Interviewer: This site on an ArsR family transcriptional regulator from Acidipropionibacterium acidipropionici mixes greasy helical surfaces with charged side chains. How does a minibinder cover the first while accommodating the second?

The target: MSDAKGTPSDDDLVFKALASPVRRQILDLLKESPRTTGEVCAKVQGLDRTTVLQHLRVLERAGIVNGDKVGRQRRLTLAPLPIKRIYDRWIGDYARAAVDLLESLGQ

The starting binder: MSDEERREIERIIRSLDLEKRLGIRMDKAAERYGNELAGIAWTIIFMAEWYTRQLKRILRENQ

Modelled complex:
């Protein structure tokens, strides 16, 4: 397979998924605890169920939300590894450098 | 776990708190500059909180 490394396209899906206030709200809910689809829909007020499901589909395609069938419900969990991957690859060095600078200035 | 290792983990936790505060400042600035910056800010905050939880768990399990 010529696509031996799909990391850039996978990273693009994660960056795109995180570029939405609604999707960040959904992720904030899921970082506290796993939740059913119904619970997410109830907590994201102002949007209908179809719109919330579309956002969940984007998060699932990016691999940062997993869904499992639990009885008659679908349980959603946050998967941190794709987020960690983009942080480690693209973001964390800059954040650490900024913190190191602040510490060197006595703060 | 040695006292030195414990102090180093606690120093790392303080450094992660500073990263979280940086992310919060970036998120506030992103109100003007777009969702991509806000996504990066969210990621910094999330990872700082996630790593802090892992390190605090290690500290508790080794007391």
């Amino acid at each position: 397979m010529s696509d031996a490394k799909g990391t850039p396209s996978d990273d693009d899906l994660v960056f795109k998924a995180l570029a939405s206030p609604v999707r960040r709200q959904i992720l904030d809910l899921l970082k506290e605890s796993p939740r059913t689809t119904g619970e997410v829909c109830a907590k994201v007020q102002g949007l209908d169920r179809t719109t919330v499901l579309q956002h969940l589909r984007v998060l699932e395609r990016a691999g940062i939300v997993n869904g499992d069938k639990v009885g008659r419900q679908r349980r959603l969990t946050l998967a941190p590894l794709p987020i960690k991957r983009i942080y480690d690859r693209w973001i964390g060095d800059y954040a650490r450098a900024a913190v190191d600078l602040l510490e060197s200035l006595g703060q | 776990m040695s006292d030195e290792e414990r102090r180093e983990i606690e120093r790392i936790i303080r450094s992660l708190d500073l990263e979280k505060r940086l992310g919060i400042r970036m998120d506030k600035a992103a109100e003007r500059y777009g969702n991509e910056l806000a996504g990066i800010a969210w990621t910094i905050i999330f990872m700082a909180e996630w790593y802090t939880r892992q390190l605090k768990r290690i500290l508790r399990e080794n007391q």

Designer: Its second helix lies across target L27, I83, Y87 and I91, while its first helix meets target A95 and V99. All structures and binding effects here are computed predictions, not laboratory measurements.

Interviewer: What happens to binding when the binder carries E19M?

Designer: It probably deteriorates. Binder E19, in the first helix, hydrogen-bonds to target Y87 and rests against A95 and V99. Methionine cannot make a comparable bond, which may explain why the variant has no reliable placement.

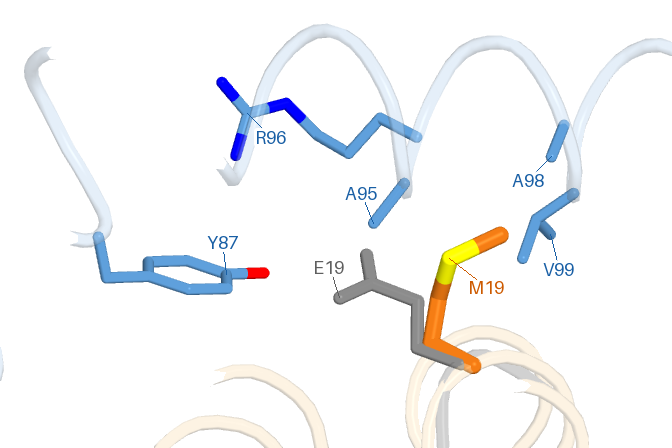
E19M overlaid on the earlier pose near target Y87, A95 and V99, with the old side chain gray, the new one orange and target residues blue. Throughout, dashed lines are the polar contacts of just the one model drawn; the text counts only contacts that most of the models share.

Interviewer: Is the interaction likely to be reinforced by E19L+M47I?

Designer: No, likely undermined, and the docking becomes uncertain. Leucine cannot hydrogen-bond to target Y87, while branched isoleucine replaces a flexible second-helix methionine lying against target I83, K84 and Y87. Either mutation could be responsible.

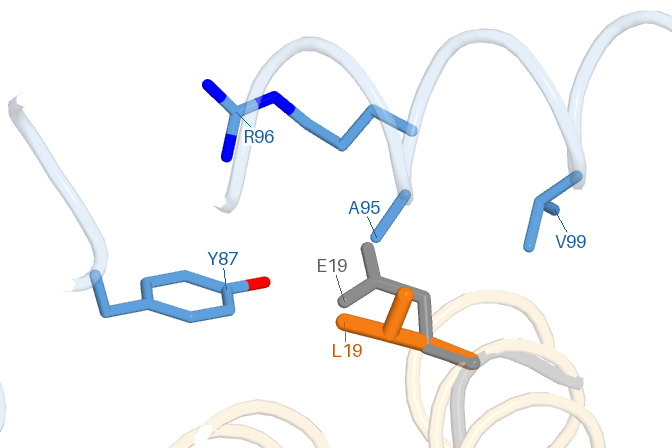
E19L overlaid on the earlier pose near target Y87, A95 and V99.

Interviewer: Assess whether T43V damages binding.

Designer: It doesn't; predicted binding improves, and this becomes the working design. Binder T43, midway along the second helix, touches target I86, Y87 and I91; valine touches I83, Y87 and I91. Exchanging a hydroxyl for a methyl keeps the shape and plausibly suits these oily surroundings, even though binder E19 slips off target A95.

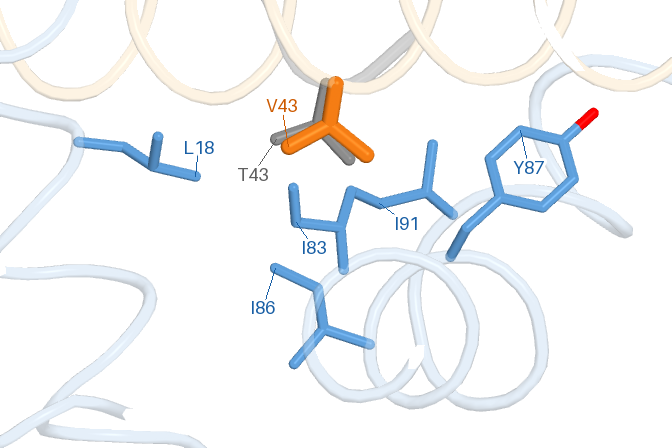
T43V among target I83, I86, Y87 and I91.

Interviewer: Is W42Q+V43W a poorer binder than the working design?

Designer: Yes, far poorer by prediction, with no dependable pose. Binder W42 lies against target L18, R24, L27 and I83 and hydrogen-bonds to D28. Glutamine gives up that broad ring, while tryptophan at 43 probably crowds a space that fits valine.

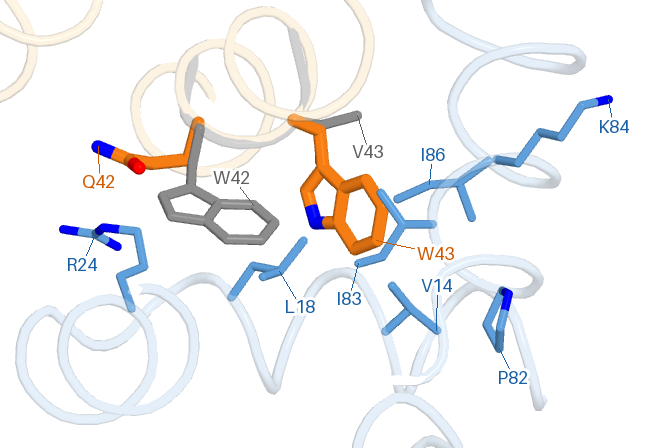
W42Q+V43W overlaid on the earlier pose near target L18, R24 and I83.

Interviewer: Is E19D+M47E a weaker or stronger partner?

Designer: Weaker, the prediction suggests, and it finds no settled position. Aspartate may be too short to reach target Y87, and glutamate puts a charge where methionine covers target I83 and Y87. Their effects cannot be separated.

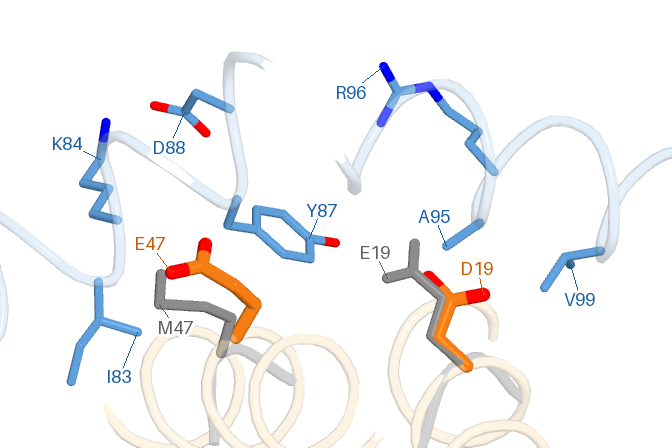
E19D+M47E overlaid on the earlier pose near target I83, K84, Y87 and V99.

Interviewer: Is the binder improved by L22F+M47T?

Designer: It appears not; predicted binding worsens. In the first helix, F22 touches target A95 just as leucine does. Threonine at 47 keeps target Y87 but lets go of I83 and K84. That lost coverage may outweigh a contact gained between binder W50 and target P80.

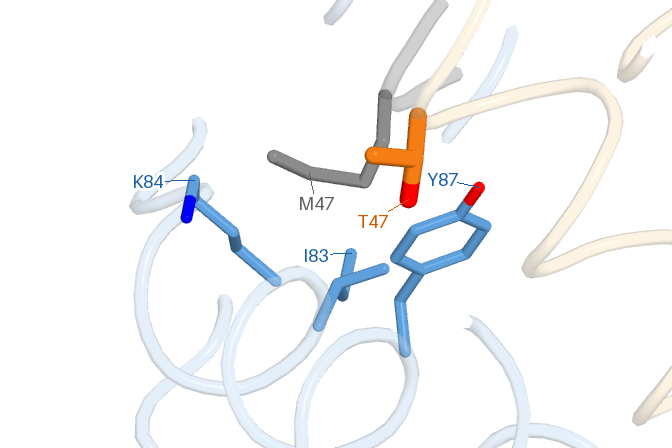
M47T beside target I83, K84 and Y87.

Interviewer: What happens with L18M+E36S?

Designer: Binding probably deteriorates sharply, and no convincing complex forms. Binder L18, in the first helix, sits against target V99 and E103, where floppier methionine may fit less well. Binder E36 has no persistent target contact, but serine could weaken the second helix.

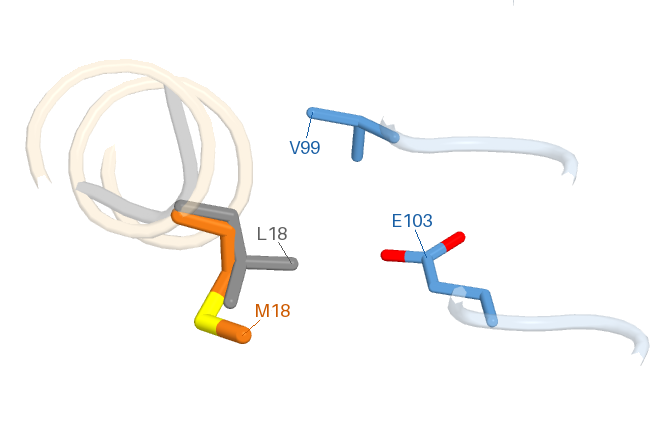
L18M overlaid on the earlier pose near target V99 and E103.

Interviewer: Is the interaction likely to be reinforced by M47Y+W50D?

Designer: Yes, likely reinforced, and both mutations join the working design. Binder W50, farther along the second helix, only grazes target P80, whereas aspartate forms a salt bridge with K84. Tyrosine at 47 retains only Y87 among methionine's target partners. The charge pair is an attractive explanation, but this round cannot divide the credit.

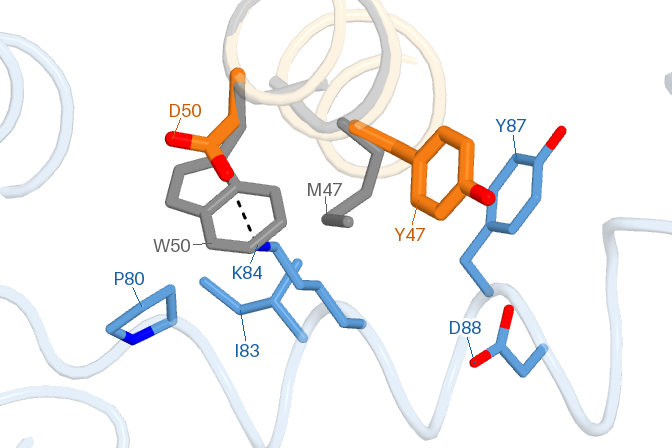
M47Y+W50D near target P80, K84 and Y87.

Interviewer: Assess whether N35P damages binding.

Designer: It does; predicted binding suffers badly, and the pose becomes unreliable. Binder N35, near the start of the second helix, touches target A19 and P21 and hydrogen-bonds to R24. Proline lacks that polar side chain and constrains the backbone, and either difference could matter.

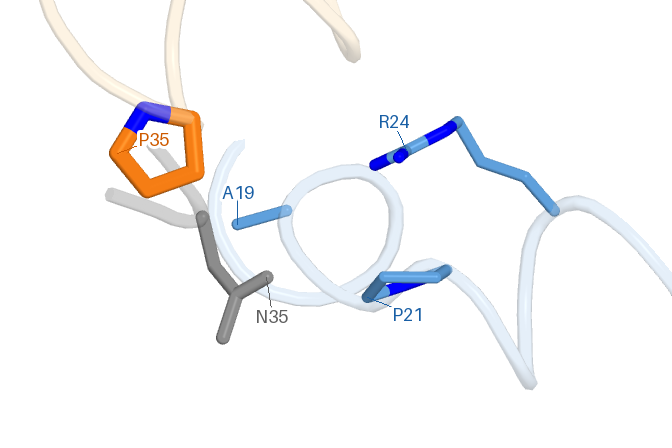
N35P near target A19, P21 and R24.

Interviewer: Is N35D+A38G a poorer binder than the working design?

Designer: No, it is predicted to be better, so both mutations carry forward. Aspartate keeps the contacts with target A19 and P21 and meets R24 through a salt bridge and a backbone hydrogen bond. Binder 38 only brushes R24, before and after, while binder Y51 loses target K84. Charge pairing plausibly helps, though glycine may contribute.

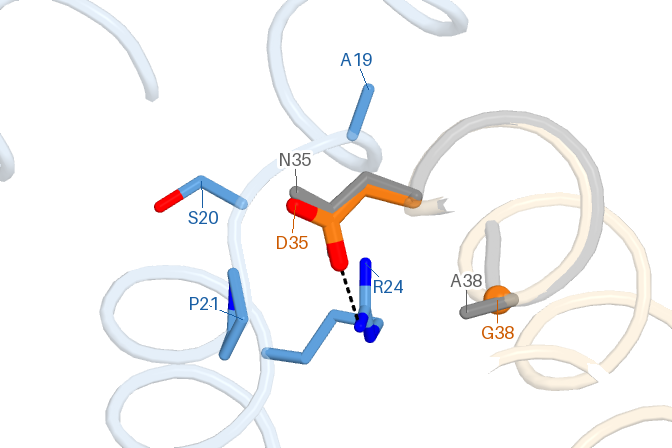
N35D+A38G near target A19, P21 and R24.

Interviewer: Is D50M a weaker or stronger partner?

Designer: Much weaker, according to the prediction. The salt bridge to target K84 disappears, and methionine merely skims P80. Binder L22 also loses target A95. This single mutation suggests that the aspartate matters in its own right.

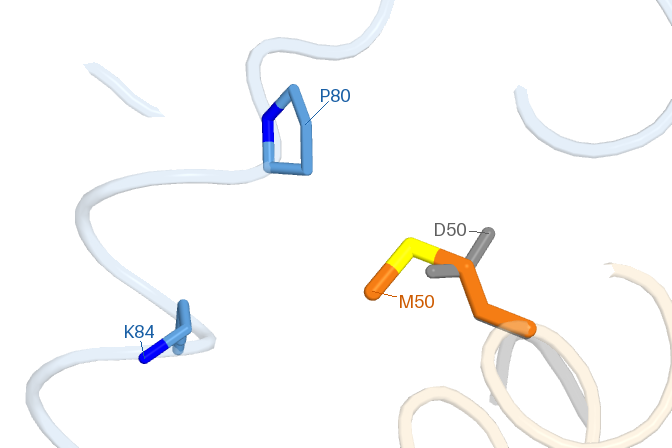
D50M near target P80 and K84.

Interviewer: Is the binder improved by D27M+D50M?

Designer: It appears not; modelled binding worsens greatly, with no trustworthy placement. Binder D27, in the first helix, has no regular target partner. Losing the bridge to target K84 could be enough to explain the drop.

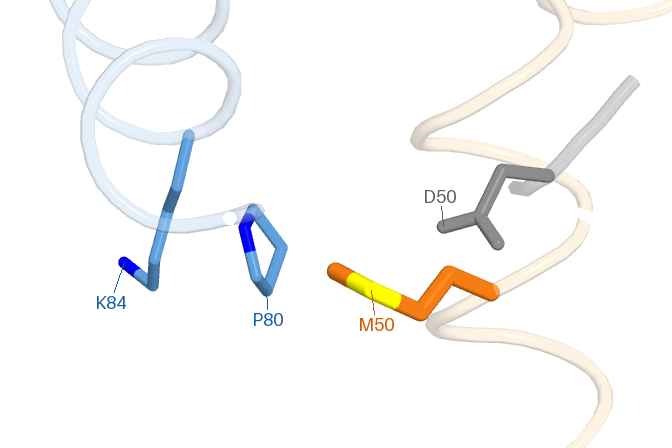
D50M, from D27M+D50M, near target P80 and K84.

Interviewer: What happens with A29M+D50M?

Designer: Binding probably deteriorates steeply. Binder 29, in the first helix, makes no lasting target contact as alanine or methionine, and neither does M50. Nothing apparently compensates for the broken bridge to target K84.

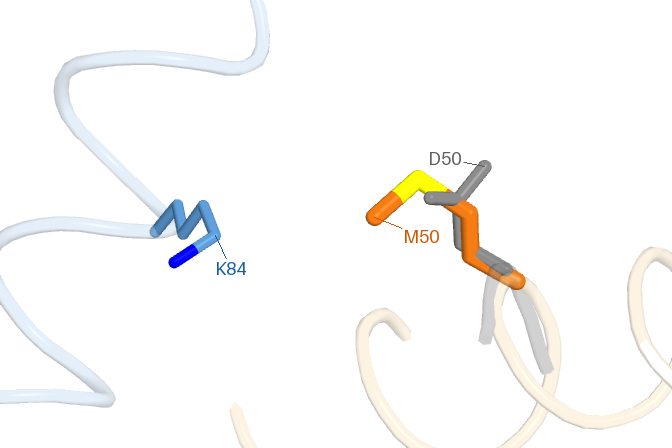
D50M, from A29M+D50M, near target K84.

Interviewer: Is the interaction likely to be reinforced by F46K+Y47W?

Designer: No, likely severely undermined, and the docking is unresolved. Binder F46, in the second helix, nestles among target K31, L78, P80 and I83. Lysine removes its ring and brings positive charge near K31. Tryptophan may also be too bulky where Y47 meets target Y87.

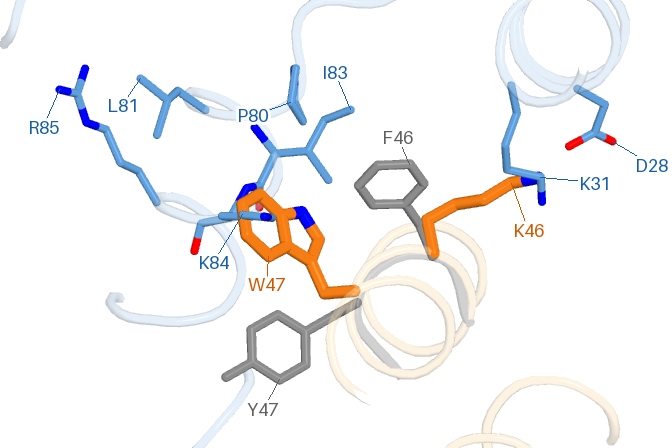
F46K+Y47W overlaid on the earlier pose near target K31, P80, I83 and K84.

Interviewer: Assess whether G38W damages binding.

Designer: It does; predicted binding suffers heavily, leaving no credible pose. Binder G38, in the second helix, makes only glancing contact with target R24. Alanine and glycine both fit there, so tryptophan probably needs more room than exists.

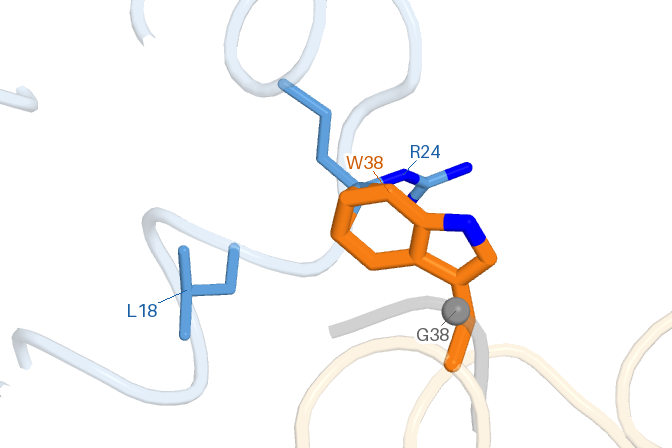
G38W near target L18 and R24.

Interviewer: Is D50E a poorer binder than the working design?

Designer: Yes, far poorer in the model. Glutamate keeps the charge but loses the salt bridge to target K84 and finds no other stable partner, although binder Y47 now touches K84. The extra methylene seems to misplace the carboxylate, so length counts as well as charge.

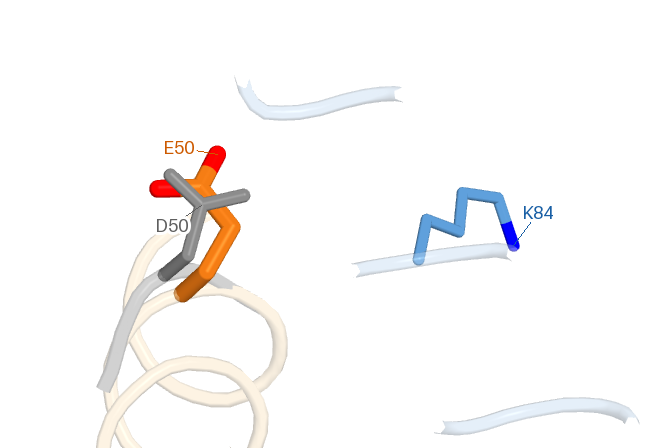
D50E near target K84.

Interviewer: Is L22F a weaker or stronger partner?

Designer: Apparently neither; predicted binding stays about level, so leucine remains. The ring touches target A98 instead of A95, and binder E19 gains packing against target Y87. This tolerance points toward M47T as the cost in the earlier L22F+M47T round, although the background has changed.

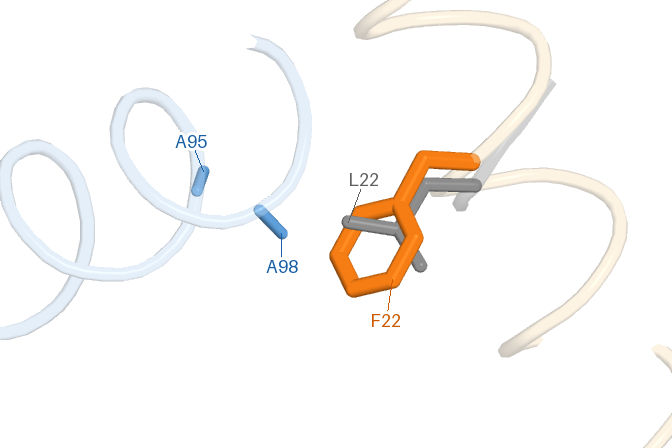
L22F beside target A95 and A98.

Interviewer: Is the binder improved by L18I+V43L?

Designer: It appears not; predicted binding worsens markedly. Isoleucine keeps target V99 but loses E103. Leucine at 43 adds the target's L18 to valine's partners, yet binder I40 loses target I91. The larger residue may push the helix outward, though either mutation could be at fault.

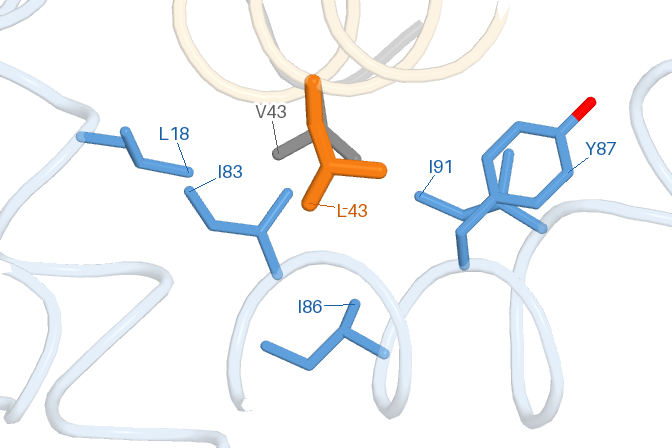
V43L among target L18, I83, I86, Y87 and I91.

Interviewer: What happens with L18F?

Designer: Binding probably deteriorates a great deal. Phenylalanine holds neither target V99 nor E103, and binder L22 comes off target A95. The ring seems to unseat the first helix, and a new hydrogen bond from binder Y51 to target K84 does not compensate.

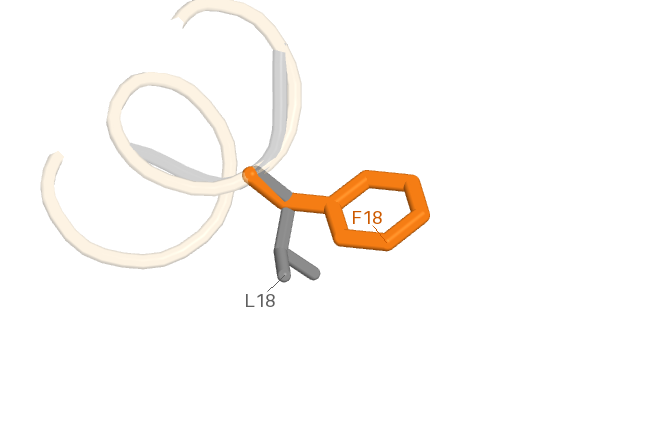
L18F with the old binder overlaid on the new pose, where no target residue is near enough to draw.

Interviewer: Which design comes out best overall?

Designer: The one carrying N35D+A38G+T43V+M47Y+W50D. It is predicted to bind far better than the start, with a confidently modelled interface.

Its sequence: MSDEERREIERIIRSLDLEKRLGIRMDKAAERYGDELGGIAWVIIFYAEDYTRQLKRILRENQ

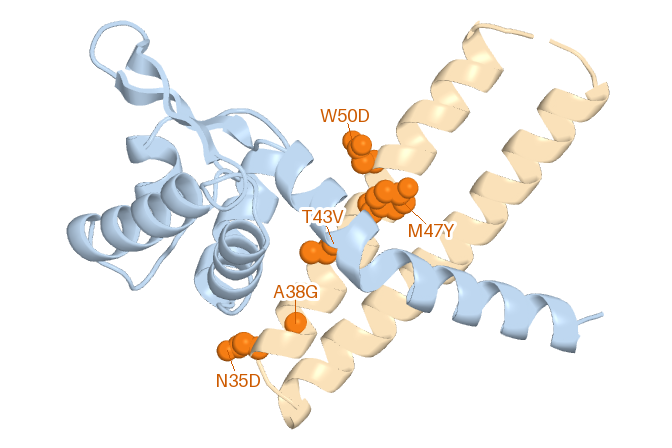
The final complex, with the target pale blue, the binder pale orange and side chains that differ from the start as orange spheres.

Interviewer: What does this target want from a binder?

Designer: The predictions favor a closely fitted hydrophobic center. Binder W42 and F46 supply broad rings over target L27, L78 and I83. Small, nonpolar V43 fits among target I83, I86, Y87 and I91, with binder I40 and I44 also covering I91 and Y47 resting on Y87.

Around that center, they favor well-placed acids: binder D35 with target R24, E49 with K31, and specifically aspartate at 50 with K84. On the first helix, they favor leucine at 18 against target V99, glutamate at 19 for the hydrogen bond to target Y87, and leucine or phenylalanine at 22.

They argue against proline at binder 35, bulk at 38, phenylalanine at 18, and methionine at 19 or 50. Enlarging 43 or removing the rings at 42 and 46 also looks risky, though that evidence comes only from paired mutations.